Substitutions in a minibinder against a pyridoxamine 5'-phosphate oxidase domain protein

The starting design was a 93-residue minibinder that sat against its target, a pyridoxamine 5'-phosphate oxidase N-terminal domain-containing protein, mainly through one loop and its third helix. All structures and outcomes here were computed, and no binding was measured.

Target: MATHSTDPGAPDPRYLSFWRERHLCTLTTLRPDGSPHVVPVGVTYDPGARLARVIASRSSRKVRHVLAAGPEGARVAVCQVDGPRWATLEGRAFVRDDPERVAEAVRRYAERYGRTPGPNPARVVVEIELTRAMGSRIR

Starting design: SKIVELLESILKEAGISSDDIDSLASFQFLASKLKKALINKGYDESSKELDFLAEDIVMDLVDYYEEVKNGGKLSEANNGFSEEEVISLLASI

Here is the predicted structure of the unmutated complex.
């Protein structure tokens, strides 16, 4: 089955619907040596802002990899797979820690995953400015 | 911390480095073991909500572990379980 591409700022409705279902995702970041680091995460997709969001602890390796990439942001990808259905969002990631952005990310996480994350004073949000959206054909 | 000690012991017996606690392999392993521990405590084996609960607990445990190991200290996890209940689940693994 050929890869289907869509505009990350105006996705096909079924592509967006797949990102609204509860699915565990992966986040790929690059280590300082350029090798990939792939970890499970929750993701929320905000096409109106052309963002995806990953809540994370400040001290996690994924956050440290994003910070190490510098002011232009870290090249990252997030992916979810449900049998024959898959979707990937790609972009450049930045760490945000201001309370309003973290609170928005937590609210969106709770909407998608049906649970408010436990209290975490070290919580930050990885905001991914999206450049590509791809996946299988979502029906 | 007791949670950290238990997590390190569980991963070591499985041959998983504690440096890789955030890996997919660690996540899948811990979620599977927590699901079994929850079933043994009377949770409904056939419930999709049980899968989600086990995954949520693992996500909180990984966050907790990473902050403790890097000199931070988190508030108690708020996944519906007290610290003692989490310790009891981990100890049964």
């Amino acid at each position: 089955m050929a890869t289907h591409s869509t505009d990350p700022g105006a996705p096909d409705p079924r592509y967006l619907s797949f990102w609204r279902e509860r699915h565990l995702c992966t986040l790929t970041t690059l280590r300082p040596d350029g090798s990939p680091h792939v970890v499970p995460v929750g993701v929320t997709y905000d096409p109106g802002a052309r963002l995806a969001r990953v809540i994370a602890s400040r001290s996690s390796r994924k956050v440290r990899h994003v910070l190490a990439a510098g002011p232009e942001g870290a090249r990252v990808a997030v992916c979810q797979v449900d049998g024959p259905r898959w979707a990937t969002l790609e972009g450049r990631a930045f760490v945000r820690d201001d309370p309003e952005r973290v609170a928005e990310a937590v609210r969106r996480y709770a909407e998608r995953y049906g649970r408010t994350p436990g209290p975490n004073p070290a919580r930050v949000v990885v905001e991914i400015e999206l450049t590509r959206a791809m996946g299988s054909r979502i029906r | 911390s007791k949670i950290v000690e238990l997590l390190e012991s569980i991963l070591k017996e499985a041959g998983i480095s504690s440096d890789d606690i955030d890996s997919l392999a660690s996540f899948q392993f811990l979620a599977s073991k927590l699901k079994k521990a929850l079933i043994n405590k009377g949770y409904d084996e056939s419930s999709k909500e049980l899968d989600f609960l086990a995954e949520d607990i693992v996500m909180d445990l990984v966050d907790y572990y990473e902050e403790v190991k890097n000199g931070g200290k988190l508030s108690e996890a708020n996944n519906g379980f007290s610290e003692e209940e989490v310790i009891s689940l981990l100890a049964s693994i």

In the binder's loop, D19 and D22 engaged target R61, with D22 also reaching target H37 and V39. Binder F27, in helix 2, rested on target L24 and P40. Along helix 3, E55 and D56 formed salt bridges with target R22, D56 also paired with target R115, and M59 lay against target V41. Further on, binder E66, E67 and N70 met the target's S57 to S60 stretch.

Consider first L24F+F52R, which was predicted to worsen binding. In helix 2, binder L24 had only grazed target V38 and P40, whereas phenylalanine spread over T26 and V38 to P40. In helix 3, arginine kept the contact with target R22 but put two positive charges together. Binder D22 also traded its bonds to target H37 and R61 for one to K62. Repulsion may have contributed, though neither substitution was tested alone.

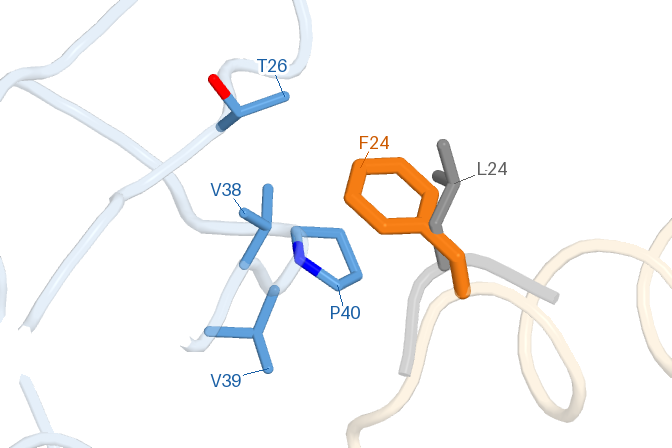
L24F beside target T26, V38, V39 and P40, with the old side chain gray, the new one orange and target residues blue. Only one of the repeated predictions is pictured each time, with dashes for its possible hydrogen bonds; the text counts only contacts that most of the models share.

As far as predicted binding went, E55H+D56Q was neutral. These helix 3 positions gave up their salt bridges to target R22 and R115. Instead, histidine leaned on target L24 and glutamine hydrogen-bonded to target Y109. The new contacts may have offset the loss, or the bridges may have been worth little.

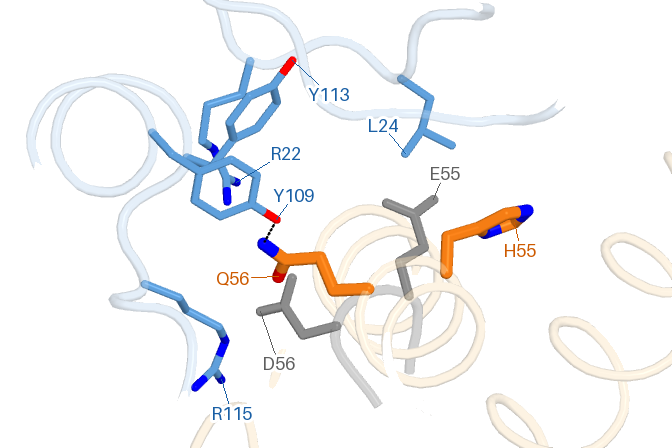
E55H+D56Q with target R22, L24, Y109, Y113 and R115.

Given E66Q+E67K, the variant was expected to fall far short of the running best. Binder E66 had rested on target S60, while E67 had hydrogen-bonded to target R58 and S59 and touched S57 and A122. The variant could not be placed reliably, so its contacts were unknown. Removing two acids and adding a lysine may have suited this basic surface poorly.

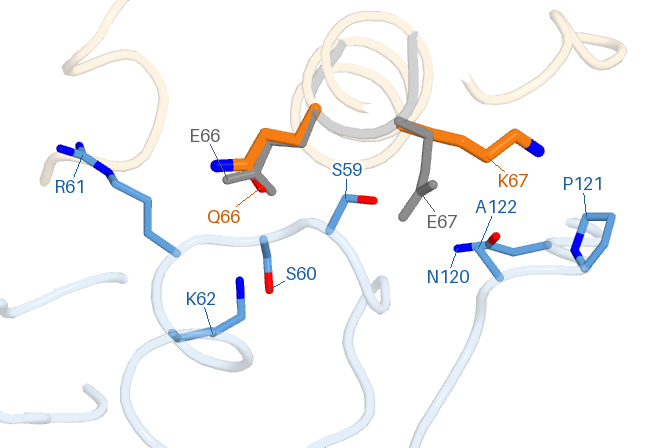
E66Q+E67K laid onto the earlier design's pose, near target S59 to K62 and N120 to A122.

With E67D, the binder was expected to bind about as tightly. The shorter acid exchanged glutamate's contacts for hydrogen bonds to target S57 and N120, and binder E66 gained a backbone hydrogen bond to target S59. Position 67 could apparently change partners at little cost.

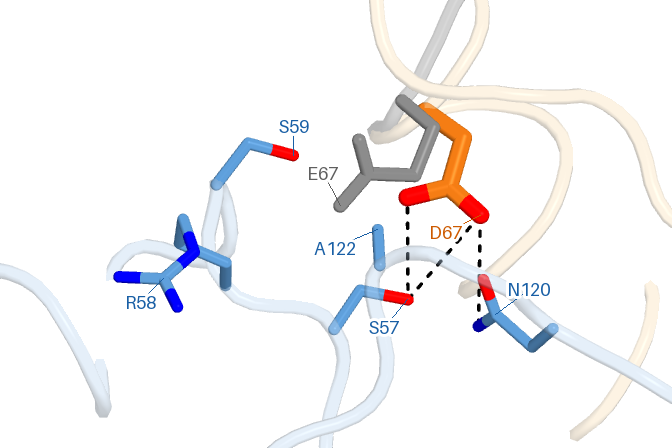
E67D with target S57, R58, S59, N120 and A122.

The N79S variant showed essentially unchanged binding in the prediction. In the loop after helix 3, asparagine had just brushed target R115, and serine made a backbone hydrogen bond to it. Binder E76 also settled against target P119. Such small gains on a loop were seemingly too little to matter.

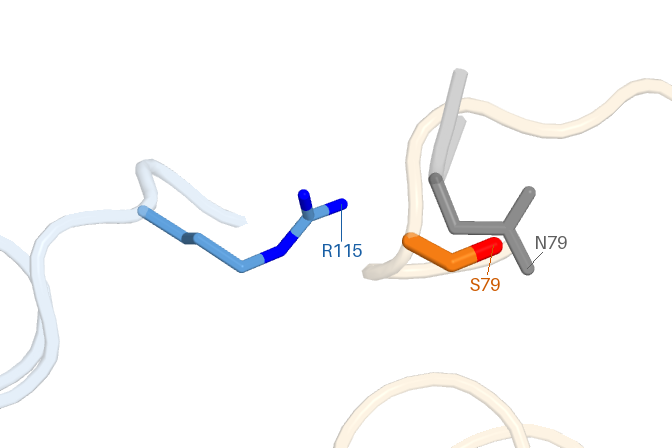
N79S beside target R115.

Once A77V was introduced, predicted binding increased, and this variant became the running best. Neither alanine nor valine at this loop position made lasting contact with the target, so the contacts did not explain the gain. A branched side chain might have restricted the loop's shape.

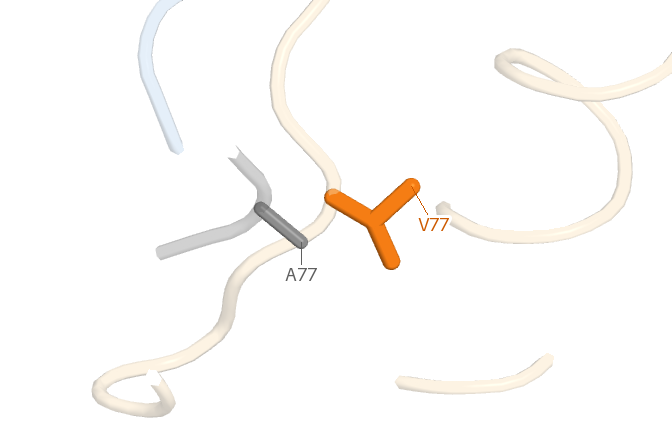
A77V, with no target residue close enough to be drawn.

Next came E67A+S75E, which was predicted to worsen binding greatly. Alanine lost all of glutamate's hydrogen bonds and scarcely reached target S57 and N120. At loop position 75, glutamate kept serine's contact with target N120, bonded to its backbone and also touched P119. Leaving position 67 without a polar group was a plausible cost, but S75E could have shared the blame.

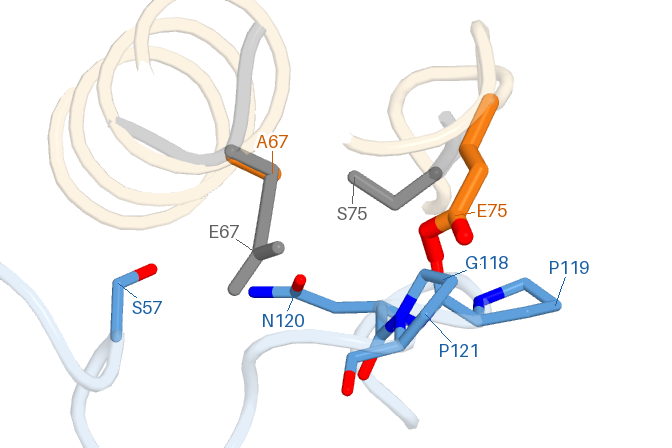
E67A+S75E with target S57 and G118 to P121, the old binder laid onto the new pose.

For modelled binding, S23I+E49Q was strongly detrimental. Binder S23, in the loop before helix 2, had hardly touched target P40, while isoleucine pressed against V38 and V39. Position 49, in helix 3, stayed clear of the target before and after. The added hydrophobic contact offered no explanation for the drop.

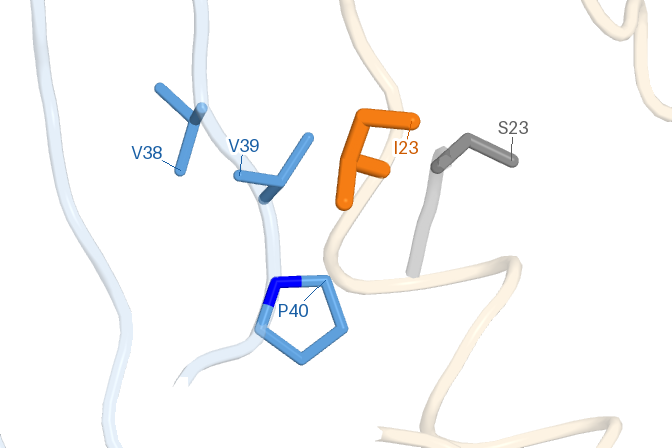
S23I with target V38, V39 and P40.

Given E67R+E76A, the variant was expected roughly to equal the running best. Arginine lay against target S57 and N120 without glutamate's hydrogen bonds, and alanine gave up a faint loop contact with target P119. Binder D63 gained a hydrogen bond to target S57, and binder M59 reached target P40, perhaps in compensation. A positive charge at 67 was thus tolerated here, which cautioned against blaming the earlier lysine's charge alone.

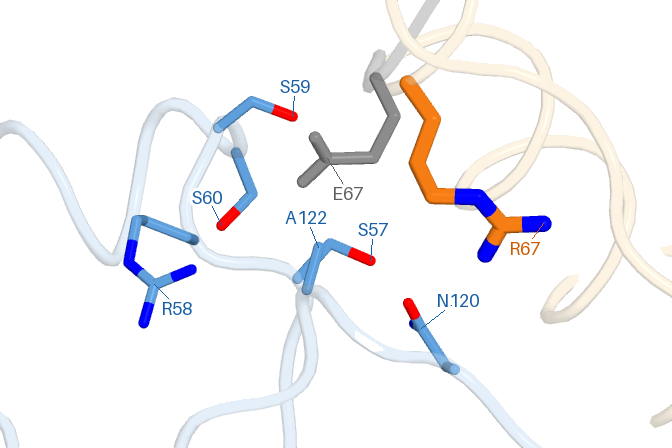
E67R with target S57 to S60, N120 and A122.

With D19V+E49H, the binder was expected to bind less tightly. Valine kept the backbone hydrogen bond from loop position 19 to target R61, and position 49 again made no stable contact. Both substitutions removed negative charge facing a basic target, a possible cause that the unchanged contacts could not confirm.

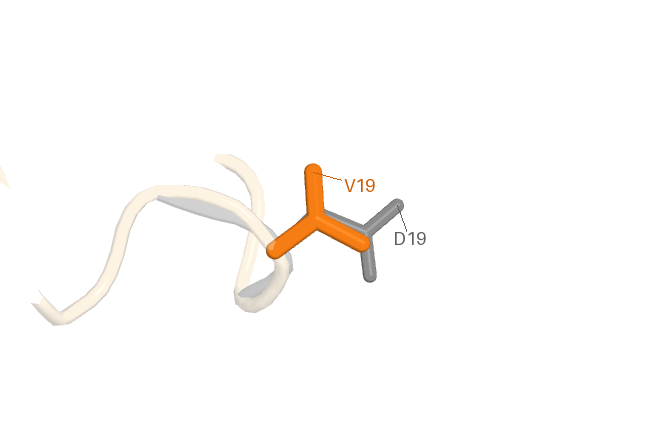
D19V, with no target residue near enough to be shown.

The E67T variant showed improved binding in the prediction and became the running best, retaining A77V. Threonine dropped glutamate's bonds to target R58 and S59, hydrogen-bonded to S57 and N120, and nestled against N120 and A122. Binder D63 gained hydrogen bonds to target N120 and the S57 backbone, although binder D22 and N70 each lost one. Aspartate at 67 had bonded to the same two partners without benefit, so threonine's added packing and the better-placed D63 may have made the difference.

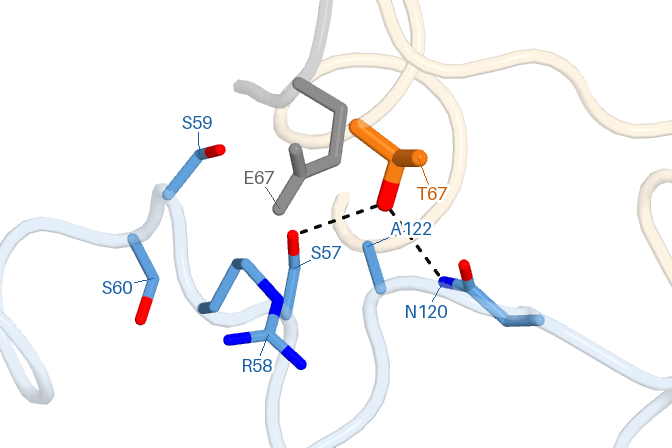
E67T with target S57 to S60, N120 and A122.

Once D20Y was introduced, predicted binding decreased relative to the running best. Binder D20, in the loop before helix 2, had formed a salt bridge with target R61, which tyrosine only skimmed. Binder L24 also lost its hold on target P40, while binder D22 regained its bond to target H37. The likeliest reading was that R61 favored an acidic partner here.

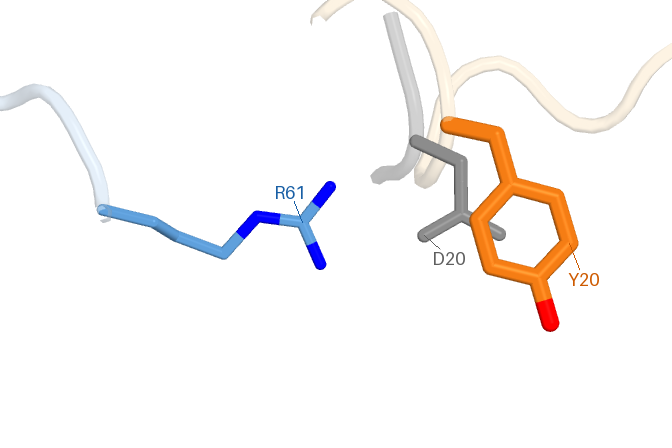
D20Y beside target R61.

Consider then D22E, which was predicted to worsen binding. In the same loop, aspartate had rested on target V39 and paired with R61. The longer glutamate touched target H37, V39, S60 and R61, bonded to the backbone of R61 and K62, and moved its salt bridge to K62. Contacts multiplied and the charge was conserved, so aspartate's shorter reach and its pairing with R61 probably mattered more.

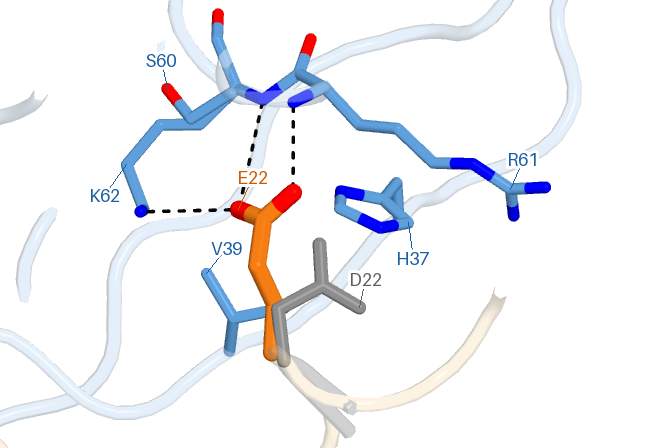
D22E with target H37, V39, S60, R61 and K62.

As far as computed binding went, K73P was detrimental. Lysine, in the loop after helix 3, had lightly touched target P121, whereas proline sat against P121 and A122. Binder S75 and E76 gained contacts, but binder L74 lost its contact with target N120. Proline's rigid backbone may have pushed the loop into a less useful shape.

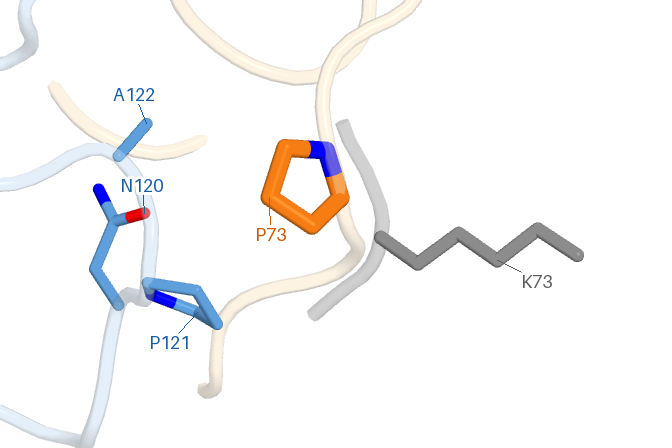
K73P with target N120, P121 and A122.

Given L24V+L74M, the variant was expected to surpass the running best, and it took that place. Valine in helix 2 rested on target P40, and methionine in the loop on target N120, just as the two leucines had. The one new contact was a hydrogen bond from binder N79 to the backbone of target T116. A subtler fit may have helped, but neither substitution could be credited separately.

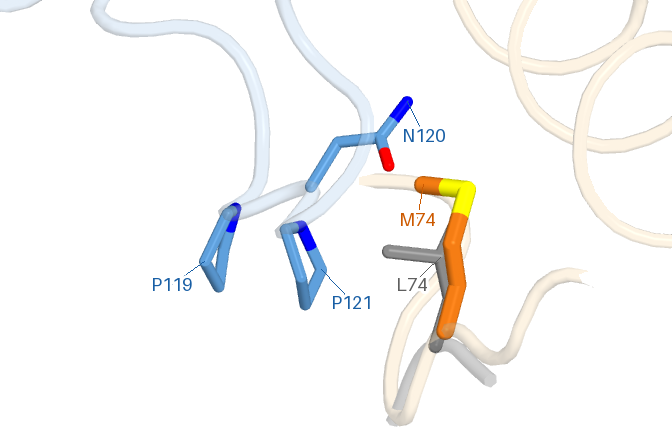
L74M with target P119, N120 and P121.

With D60Y+D63Q, the binder was expected to bind far less tightly. In helix 3, D60 had formed a salt bridge with target R115, while D63 had paired with target R123 and hydrogen-bonded to S57 and N120. Tyrosine found no stable contact, and glutamine only brushed the former partners of D63. Binder E66 also lost its salt bridge to target K62. Dismantling this polar network probably caused the drop, though each substitution's share was unknown.

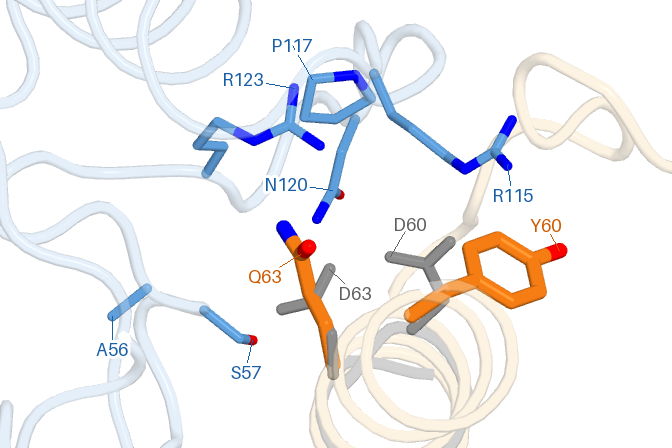
D60Y+D63Q with target A56, S57, R115, P117, N120 and R123.

The best design overall carried L24V+E67T+L74M+A77V. It was predicted to bind far better than the starting design, with a confidently modelled interface.

Final design: SKIVELLESILKEAGISSDDIDSVASFQFLASKLKKALINKGYDESSKELDFLAEDIVMDLVDYYETVKNGGKMSEVNNGFSEEEVISLLASI

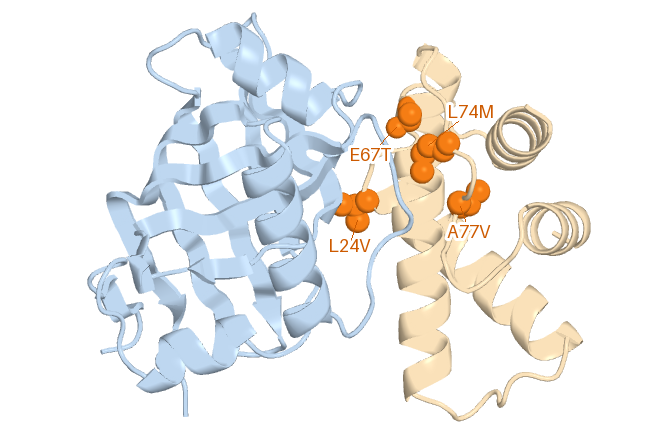
The final complex, with the target pale blue, the binder pale orange and the side chains that differ from the start as orange spheres.

The predictions favored a binder that met this target's arginines with short acids: D20 and D22 at target R61, and the D60 and D63 pair at target R115 and R123. The acids at binder 55 and 56 were more replaceable. Binder position 67 did best with threonine, small and polar, against target S57 and N120. Binder V24, F27 and M59 supplied hydrophobic cover around target P40, while the loop after helix 3 did best with M74 against target N120 and valine at 77.

The predictions disfavored tyrosine at binder 20, a longer acid at 22 and proline at 73. Bulkier side chains at 23 or 24, arginine at 52 and alanine at 67 were also suspect, though tried only in pairs. Extra contacts alone were a poor guide to predicted binding.